# Reviewing a nanobody against a wheat replication protein A OB-fold protein

A tyrosine, in a loop just past a short helix, was the landmark of this site: the starting nanobody surrounded it with both framework and CDR residues. The target was the replication protein A 70 kDa DNA-binding subunit B/D first OB fold domain-containing protein from Triticum.

Target sequence: MNFHRVQMEHIYHNCWIIQARVMWKAHIKENGMGNLYLQCILLDRHGTKMEAIAYNSQAIRFNSVLETGRTYDFNRVGFNPTEMPDGHFWYLAMDFVTTLSSTTEVRCRCNK

Starting nanobody: EVQLVESGGGLVRAGGSLRLSCAASLRSPSLVVYVMGWFRQDPGKEREFVAAINLRRGKTSYPDSVKGRFTISKDNARNAVYLQMNNLKPEDTAVYYCAVDVYNPANPEWLHYWGQGTQVTVSS

Predicted starting complex, target first:
Amino acid sequence: MNFHRVQMEHIYHNCWIIQARVMWKAHIKENGMGNLYLQCILLDRHGTKMEAIAYNSQAIRFNSVLETGRTYDFNRVGFNPTEMPDGHFWYLAMDFVTTLSSTTEVRCRCNK
Amino acid sequence: EVQLVESGGGLVRAGGSLRLSCAASLRSPSLVVYVMGWFRQDPGKEREFVAAINLRRGKTSYPDSVKGRFTISKDNARNAVYLQMNNLKPEDTAVYYCAVDVYNPANPEWLHYWGQGTQVTVSS
């Protein structure tokens, strides 16, 4: 899946595969409900950026796995609208965010 | 946590119209319905996207195969959507499935639910 192709038809599944470089990884934060979250900026192979987000135990897991400047294959990602009921801050002005869940797997592309 | 109730399918002659309805019942008042939509499936084929609407912003999306003939609309008070299908063709014959994208802000996750489907048959 390429980030520029993501539309509302793609949000009903958590089955998407992307190849992206981690351009930037935020510090883990806590929202007003006490949930932890991790935000990243990803760059796909077509030069399109999208934010990624993970919550709670997944925020901790992906924070330990993902390194800025490295390229990964992300398996079983979701895409969801950037509107949030809690007024969440996004670094990019985009319609969709990549969601990293408990079923999401990453593999480093060490040769690339 | 979410129950979908679909209605409005049936048999219609080519050139005719049908209106599908889908309402989402939420068990928890904290759940937020973000996007609702419709997919369709012929036996032995993959599900095909038909229409979606963002309930918060009202943005709609359609594939070229139905654009201009099908219209999705919303009723946020009922967490419901309607699919108006005009100028129906035999190739529109399929089982139509409602789908919903729900966010739980109390334990952040996006949840996806599918209806059981409603048959639409378009005769020549």

All structures and binding changes described here were computed, and none was checked by experiment. Numbering runs sequentially along each chain and follows no antibody scheme.

Besides that tyrosine, Tyr12, the target offered helical Met8 and Ile11, a patch around Tyr55, Asn80 and Met84, and the acids Glu83 and Asp95. All mutations were in the binder, and the starting design was the first running best.

## H112R

For H112R, predicted binding was far lower, and the mutation was dropped. In CDR3, His112 had hydrogen-bonded to the target's Ile11 and Tyr12 backbone and rested against Tyr12 and His13. Arginine added bonds to target Asn14, Phe79 and Asn80 but lost the Tyr12 bond and the His13 contact. The extra bonds may not have repaid the cost of accommodating its broad, charged tip.

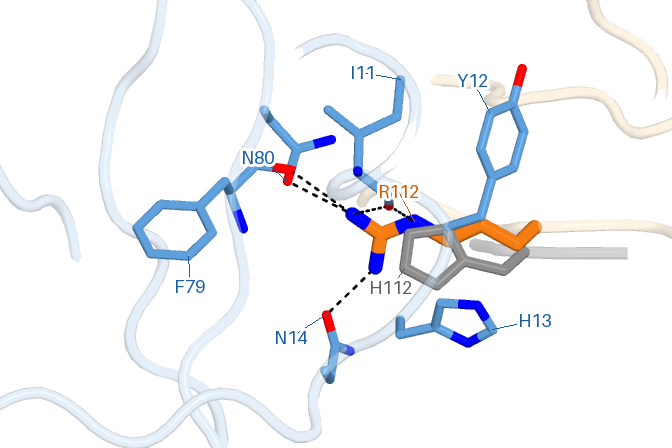
H112R, with the old side chain gray, the new one orange, and target residues including Ile11, Tyr12 and Asn80 blue. These views use one predicted model apiece and draw its polar contacts as dashes; a bond that most other predictions lack is treated as absent in the text.

## R57W+W110F

R57W+W110F likely made the nanobody a much looser binder and was discarded. Arg57 in CDR2 had formed a salt bridge with target Glu83, while Trp110 in CDR3 had covered target Tyr55, Asn80, Met84 and Thr99. The mutant could not be placed reliably, and either the lost charge or the smaller ring could have been responsible.

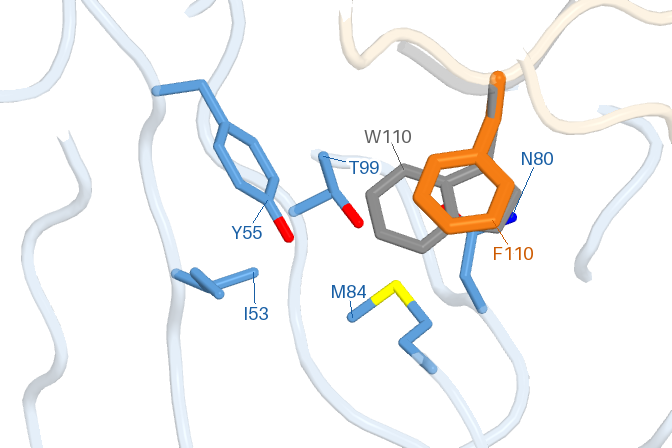
W110F among target Tyr55, Asn80, Met84 and Thr99.

## G37M+A99Y+Y103L

With G37M+A99Y+Y103L in place, the target was predicted to be engaged about as well as by the running best. Met37 in CDR1 exchanged a backbone bond to target Tyr12 for contact with Glu9 and Ile11. In CDR3, Tyr99 added a bond to the target's Ile11 backbone, and Leu103 kept target Met84 but lost Pro85. Gains and losses may have cancelled, and the set was not kept.

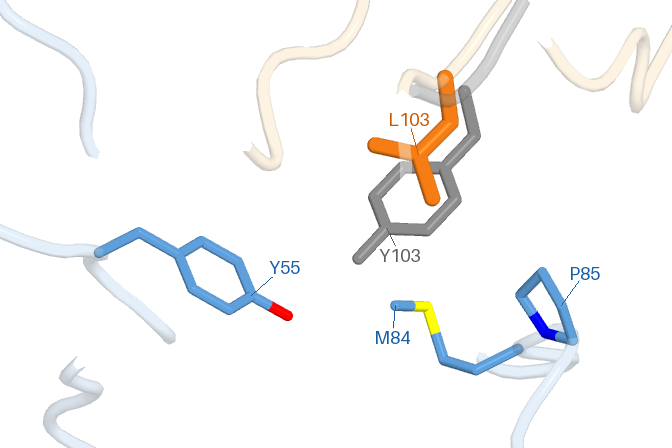
Y103L beside target Met84 and Pro85.

## N107Y

With N107Y, computed binding stayed about level. Both side chains at this CDR3 position only grazed target Asn35 and Asn56, so the ring apparently added little. It was not adopted.

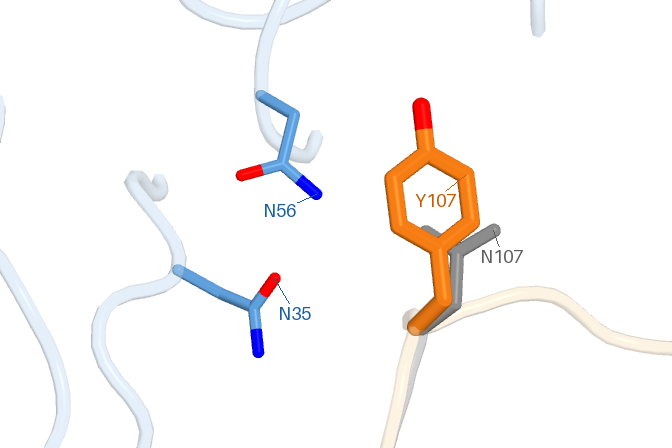
N107Y near target Asn35 and Asn56.

## S61V

The modelled interaction between the target and the S61V mutant suffered badly. Ser61 in CDR2 had lain against target Met8, and with valine no dependable complex emerged. The branched side chain may have been too bulky, and serine stayed.

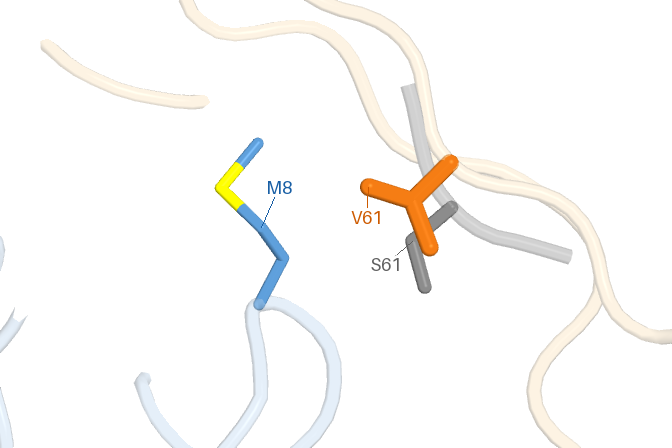
S61V beside target Met8.

## V32I

The V32I mutant showed essentially no change in predicted affinity. The longer CDR1 side chain settled against target Pro85, which valine had only brushed, but this brought no evident benefit and was not carried forward.

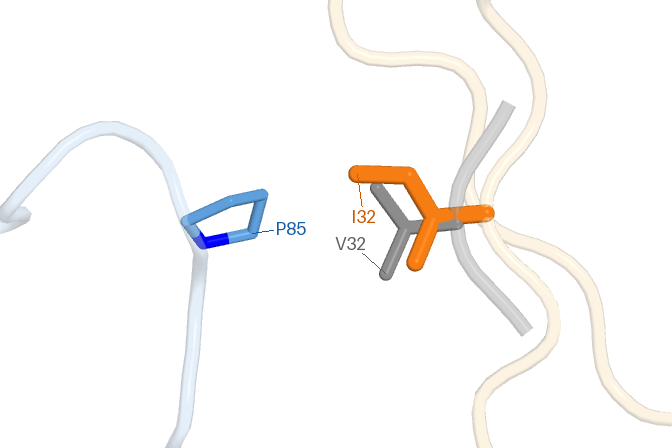
V32I beside target Pro85.

## V35Y+R57Y+P108I

For V35Y+R57Y+P108I, expected binding was much lower, and the set was rejected. Val35 in CDR1 had touched target Met8 and Ile11, Arg57 had paired with target Glu83, and Pro108 in CDR3 had met target Asn35 and Tyr55. Without a trustworthy model of the mutant complex, the cause remained open.

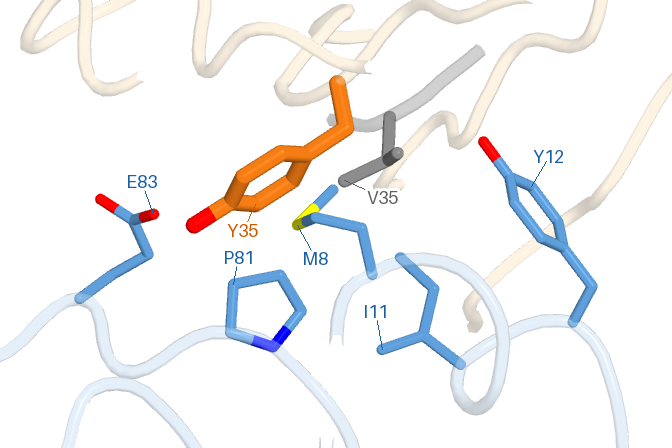
V35Y with target Met8, Ile11 and Tyr12.

## I53M+N54S+S61W

I53M+N54S+S61W was predicted to make a far looser binder and was also rejected. In CDR2, Ile53 had skimmed target Met8, Asn54 had hydrogen-bonded to target Glu83, and Ser61 had contacted Met8. The mutant's placement was uncertain. Crowding at position 61 would fit both this result and S61V, though it was not isolated here.

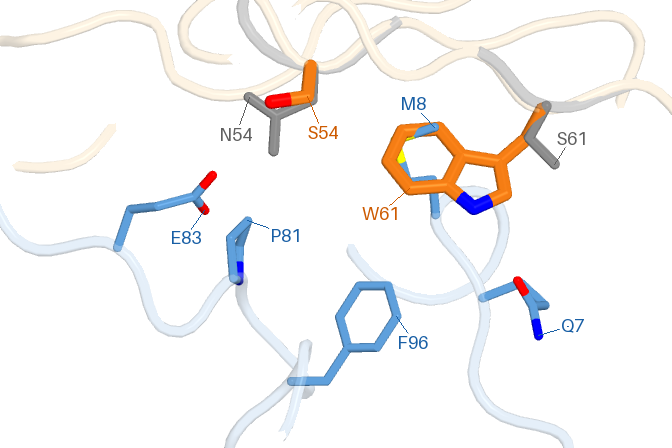
S61W and N54S, overlaid on the earlier design's pose, near target Met8, Pro81 and Glu83.

## Y103R

With Y103R, the modelled target was engaged less well than by the running best, so tyrosine stayed. Tyr103 had lain across target Met84 and Pro85, whereas arginine hydrogen-bonded to target Tyr55 and paired with Asp86. Binder Tyr34 also lost its Pro85 contact and its bond to the Glu83 backbone. Nonpolar packing here seemed worth more than the new polar contacts.

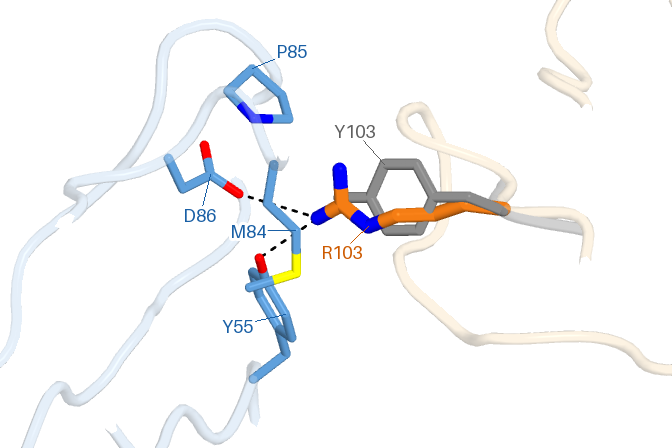
Y103R with target Tyr55, Met84, Pro85 and Asp86.

## Y34L+N54H

With Y34L+N54H in place, predicted binding rose, and this mutant became the running best. Tyr34 in CDR1 had contacted target Pro81, Glu83 and Pro85; leucine kept only Pro81. His54 replaced asparagine's hydrogen bond to target Glu83 with packing against Pro81 and Glu83. The pair may have fitted this stretch more comfortably, but neither mutation was tested alone.

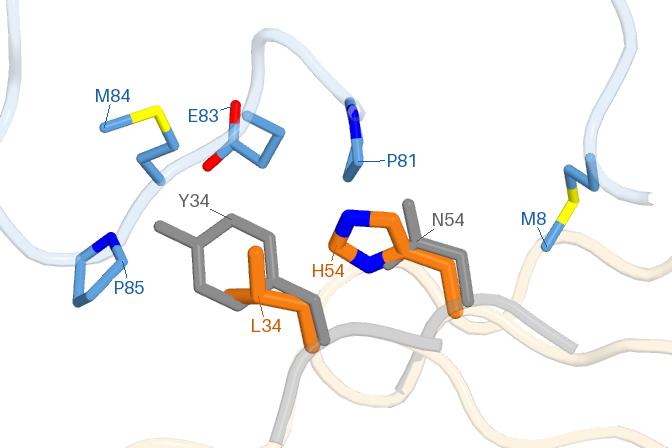
Y34L and N54H with target Pro81, Glu83 and Pro85.

## R56S+R57N+A99I

The computed interaction with the R56S+R57N+A99I mutant suffered, and the set was dropped. In the running best, Arg56 and Arg57 of CDR2 had formed salt bridges with target Glu83 and Asp95, respectively. Ser56 hardly reached Glu83, Asn57 hydrogen-bonded to it, and Ile99 contacted target Tyr12 as alanine had. Lost charge pairing was a plausible cause, although binder Leu34 and Trp114 also lost contacts.

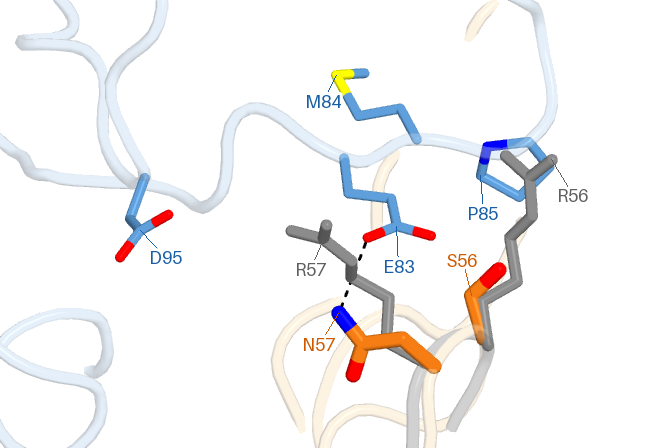
R56S and R57N near target Glu83 and Asp95.

## V32I+D101Y

The V32I+D101Y mutant showed a large loss in predicted affinity and was discarded. Ile32 lost the contact with target Pro85 that valine now made. In CDR3, Asp101 had touched target Ile11, while tyrosine spread across Ile11, Tyr12, Asn80 and Pro81. Binder His112 lost its Ile11 bond, and framework Trp114 left Tyr12. Since V32I had been neutral in an earlier background, the bulky tyrosine was the likelier cause.

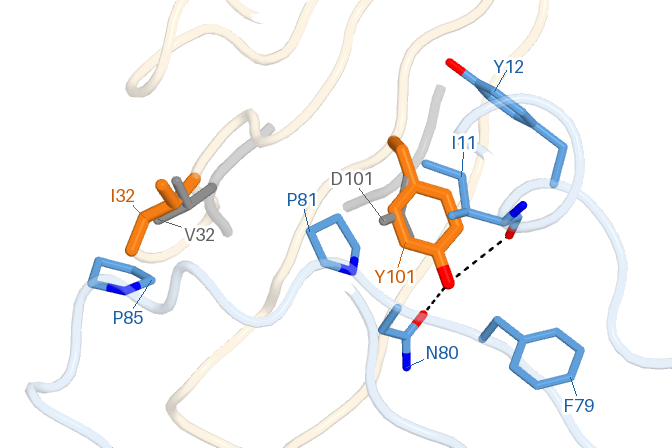
D101Y and V32I with target Ile11, Tyr12, Asn80 and Pro85.

## G37Q+W110V

For G37Q+W110V, modelled binding was far lower, and neither mutation was kept. The backbone of binder Gly37 had bonded to target Tyr12, and Trp110 had spanned the patch around target Tyr55. No reliable arrangement was found. Valine was probably too small for that patch, though glutamine may also have contributed.

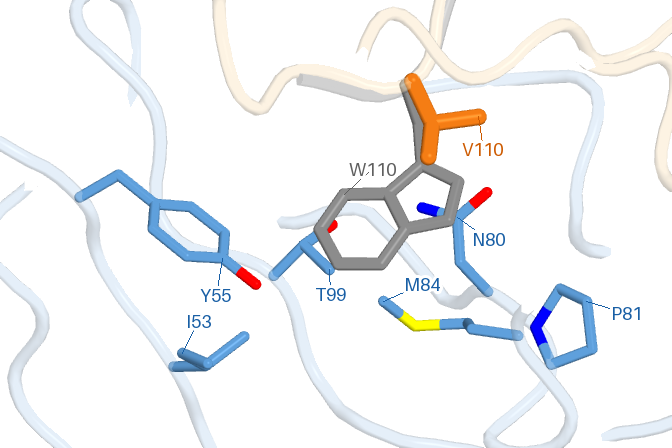
W110V, overlaid on the earlier design's pose, among target Ile53, Tyr55, Asn80 and Met84.

## A52Y+H112F

A52Y+H112F likely made a much looser binder than the running best and was set aside. Tyr52 in CDR2 kept alanine's contact with target Met8 and added Ile11. Phe112 lay against target Ile11 and Tyr12 but could not make histidine's bonds to their backbone, and binder Ala99 lost Tyr12. Either the missing donor or the added bulk could have explained the loss.

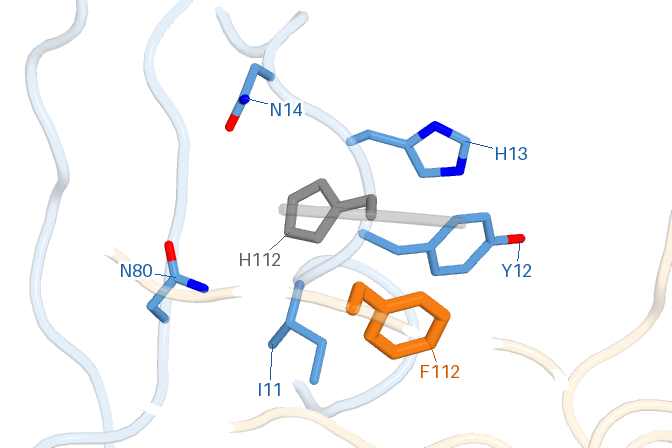
H112F beside target Ile11, Tyr12 and His13.

## H112K

With H112K in place, the target was predicted to be engaged better, and this mutant became the running best. Lysine gave up the bond to the target's Tyr12 backbone, kept the one to Ile11, lay against both residues and bonded to Asn80. Arginine had reached similar partners in the starting background, so contacts alone did not explain the difference. Lysine's smaller tip may have fitted better.

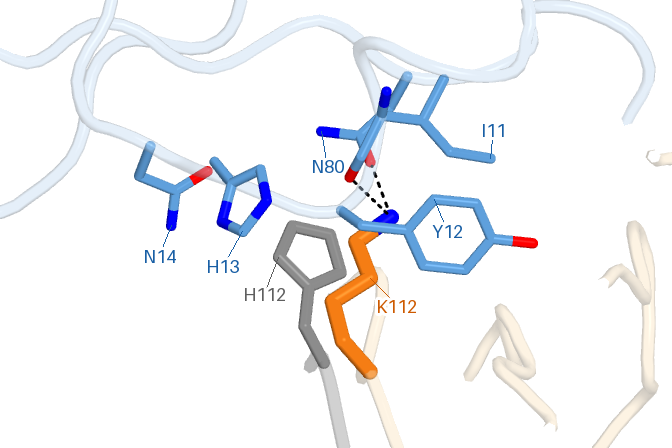
H112K with target Ile11, Tyr12 and Asn80.

## D101V+A106G+N107P

With D101V+A106G+N107P, computed binding rose, and these CDR3 mutations joined the running best. Val101 contacted target Tyr12 as well as Ile11. Gly106 lost alanine's backbone bond to target Asn35, Pro107 remained peripheral, and binder Ser61 regained target Met8. Replacing a charge with a compact hydrophobe beside Ile11 may have helped, but so might a reshaped loop.

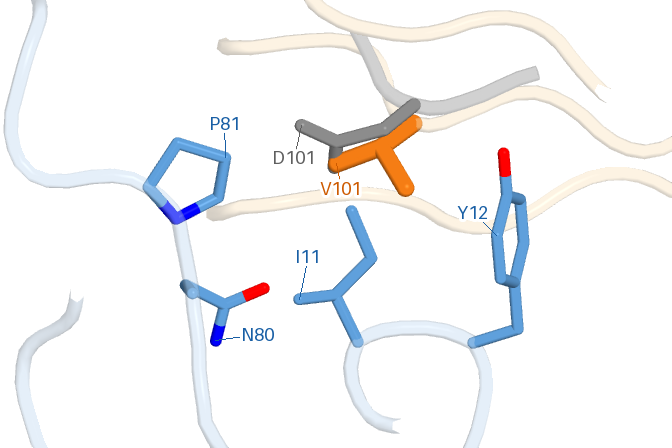
D101V beside target Ile11 and Tyr12.

## W110N

The predicted interaction with the W110N mutant suffered severely, and tryptophan stayed. Trp110 had covered target Ile53, Tyr55, Asn80, Met84, Val97 and Thr99 and bonded to the Pro81 backbone. Asparagine held only Asn80, and binder Lys112 lost its bonds to target Ile11 and Asn80. This single mutation suggested that the indole both filled the patch and steadied nearby contacts.

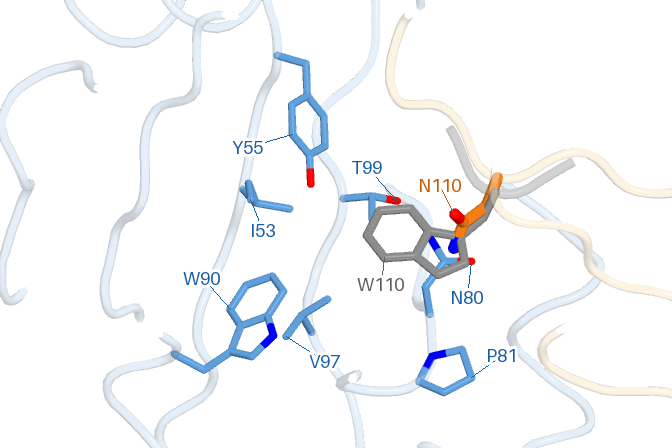
W110N among target Ile53, Tyr55, Asn80 and Val97.

## The resulting design and what the target favored

The overall best design carried Y34L+N54H+D101V+A106G+N107P+H112K. It was predicted to bind far better than the start, with a confidently modelled interface.

Final sequence: EVQLVESGGGLVRAGGSLRLSCAASLRSPSLVVLVMGWFRQDPGKEREFVAAIHLRRGKTSYPDSVKGRFTISKDNARNAVYLQMNNLKPEDTAVYYCAVVVYNPGPPEWLKYWGQGTQVTVSS

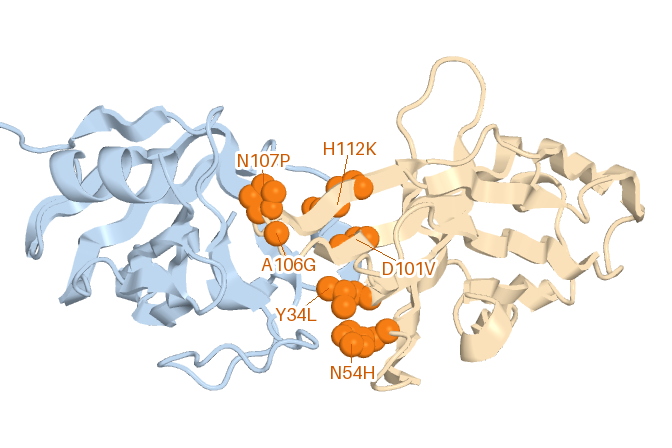
The whole final complex, with the target pale blue, the binder pale orange and the side chains changed from the start as orange spheres.

The predictions favored tryptophan at binder position 110, over the target's Tyr55 patch. Around target Ile11 and Tyr12, they favored lysine at 112 as a slender hydrogen-bond donor, in a design with compact Val35, Ala99 and Val101 and aromatic framework Phe39 and Trp114. Target Glu83 and Asp95 appeared best served by the binder's positive Arg56, Arg57 and Lys59. Along target Pro81 to Pro85, the preferred binder residues were Tyr103 and the pair Leu34 and His54.

In the binder, the predictions argued against shrinking Trp110, enlarging Ser61, or placing arginine at 103 or 112. Less certainly, because the mutations came in groups, they disfavored removing the CDR2 arginines or putting large aromatics at 35, 52, 101 or 112. Extra contacts alone were a poor guide to predicted affinity, especially when they came at the expense of existing ones around target Ile11 and Tyr12.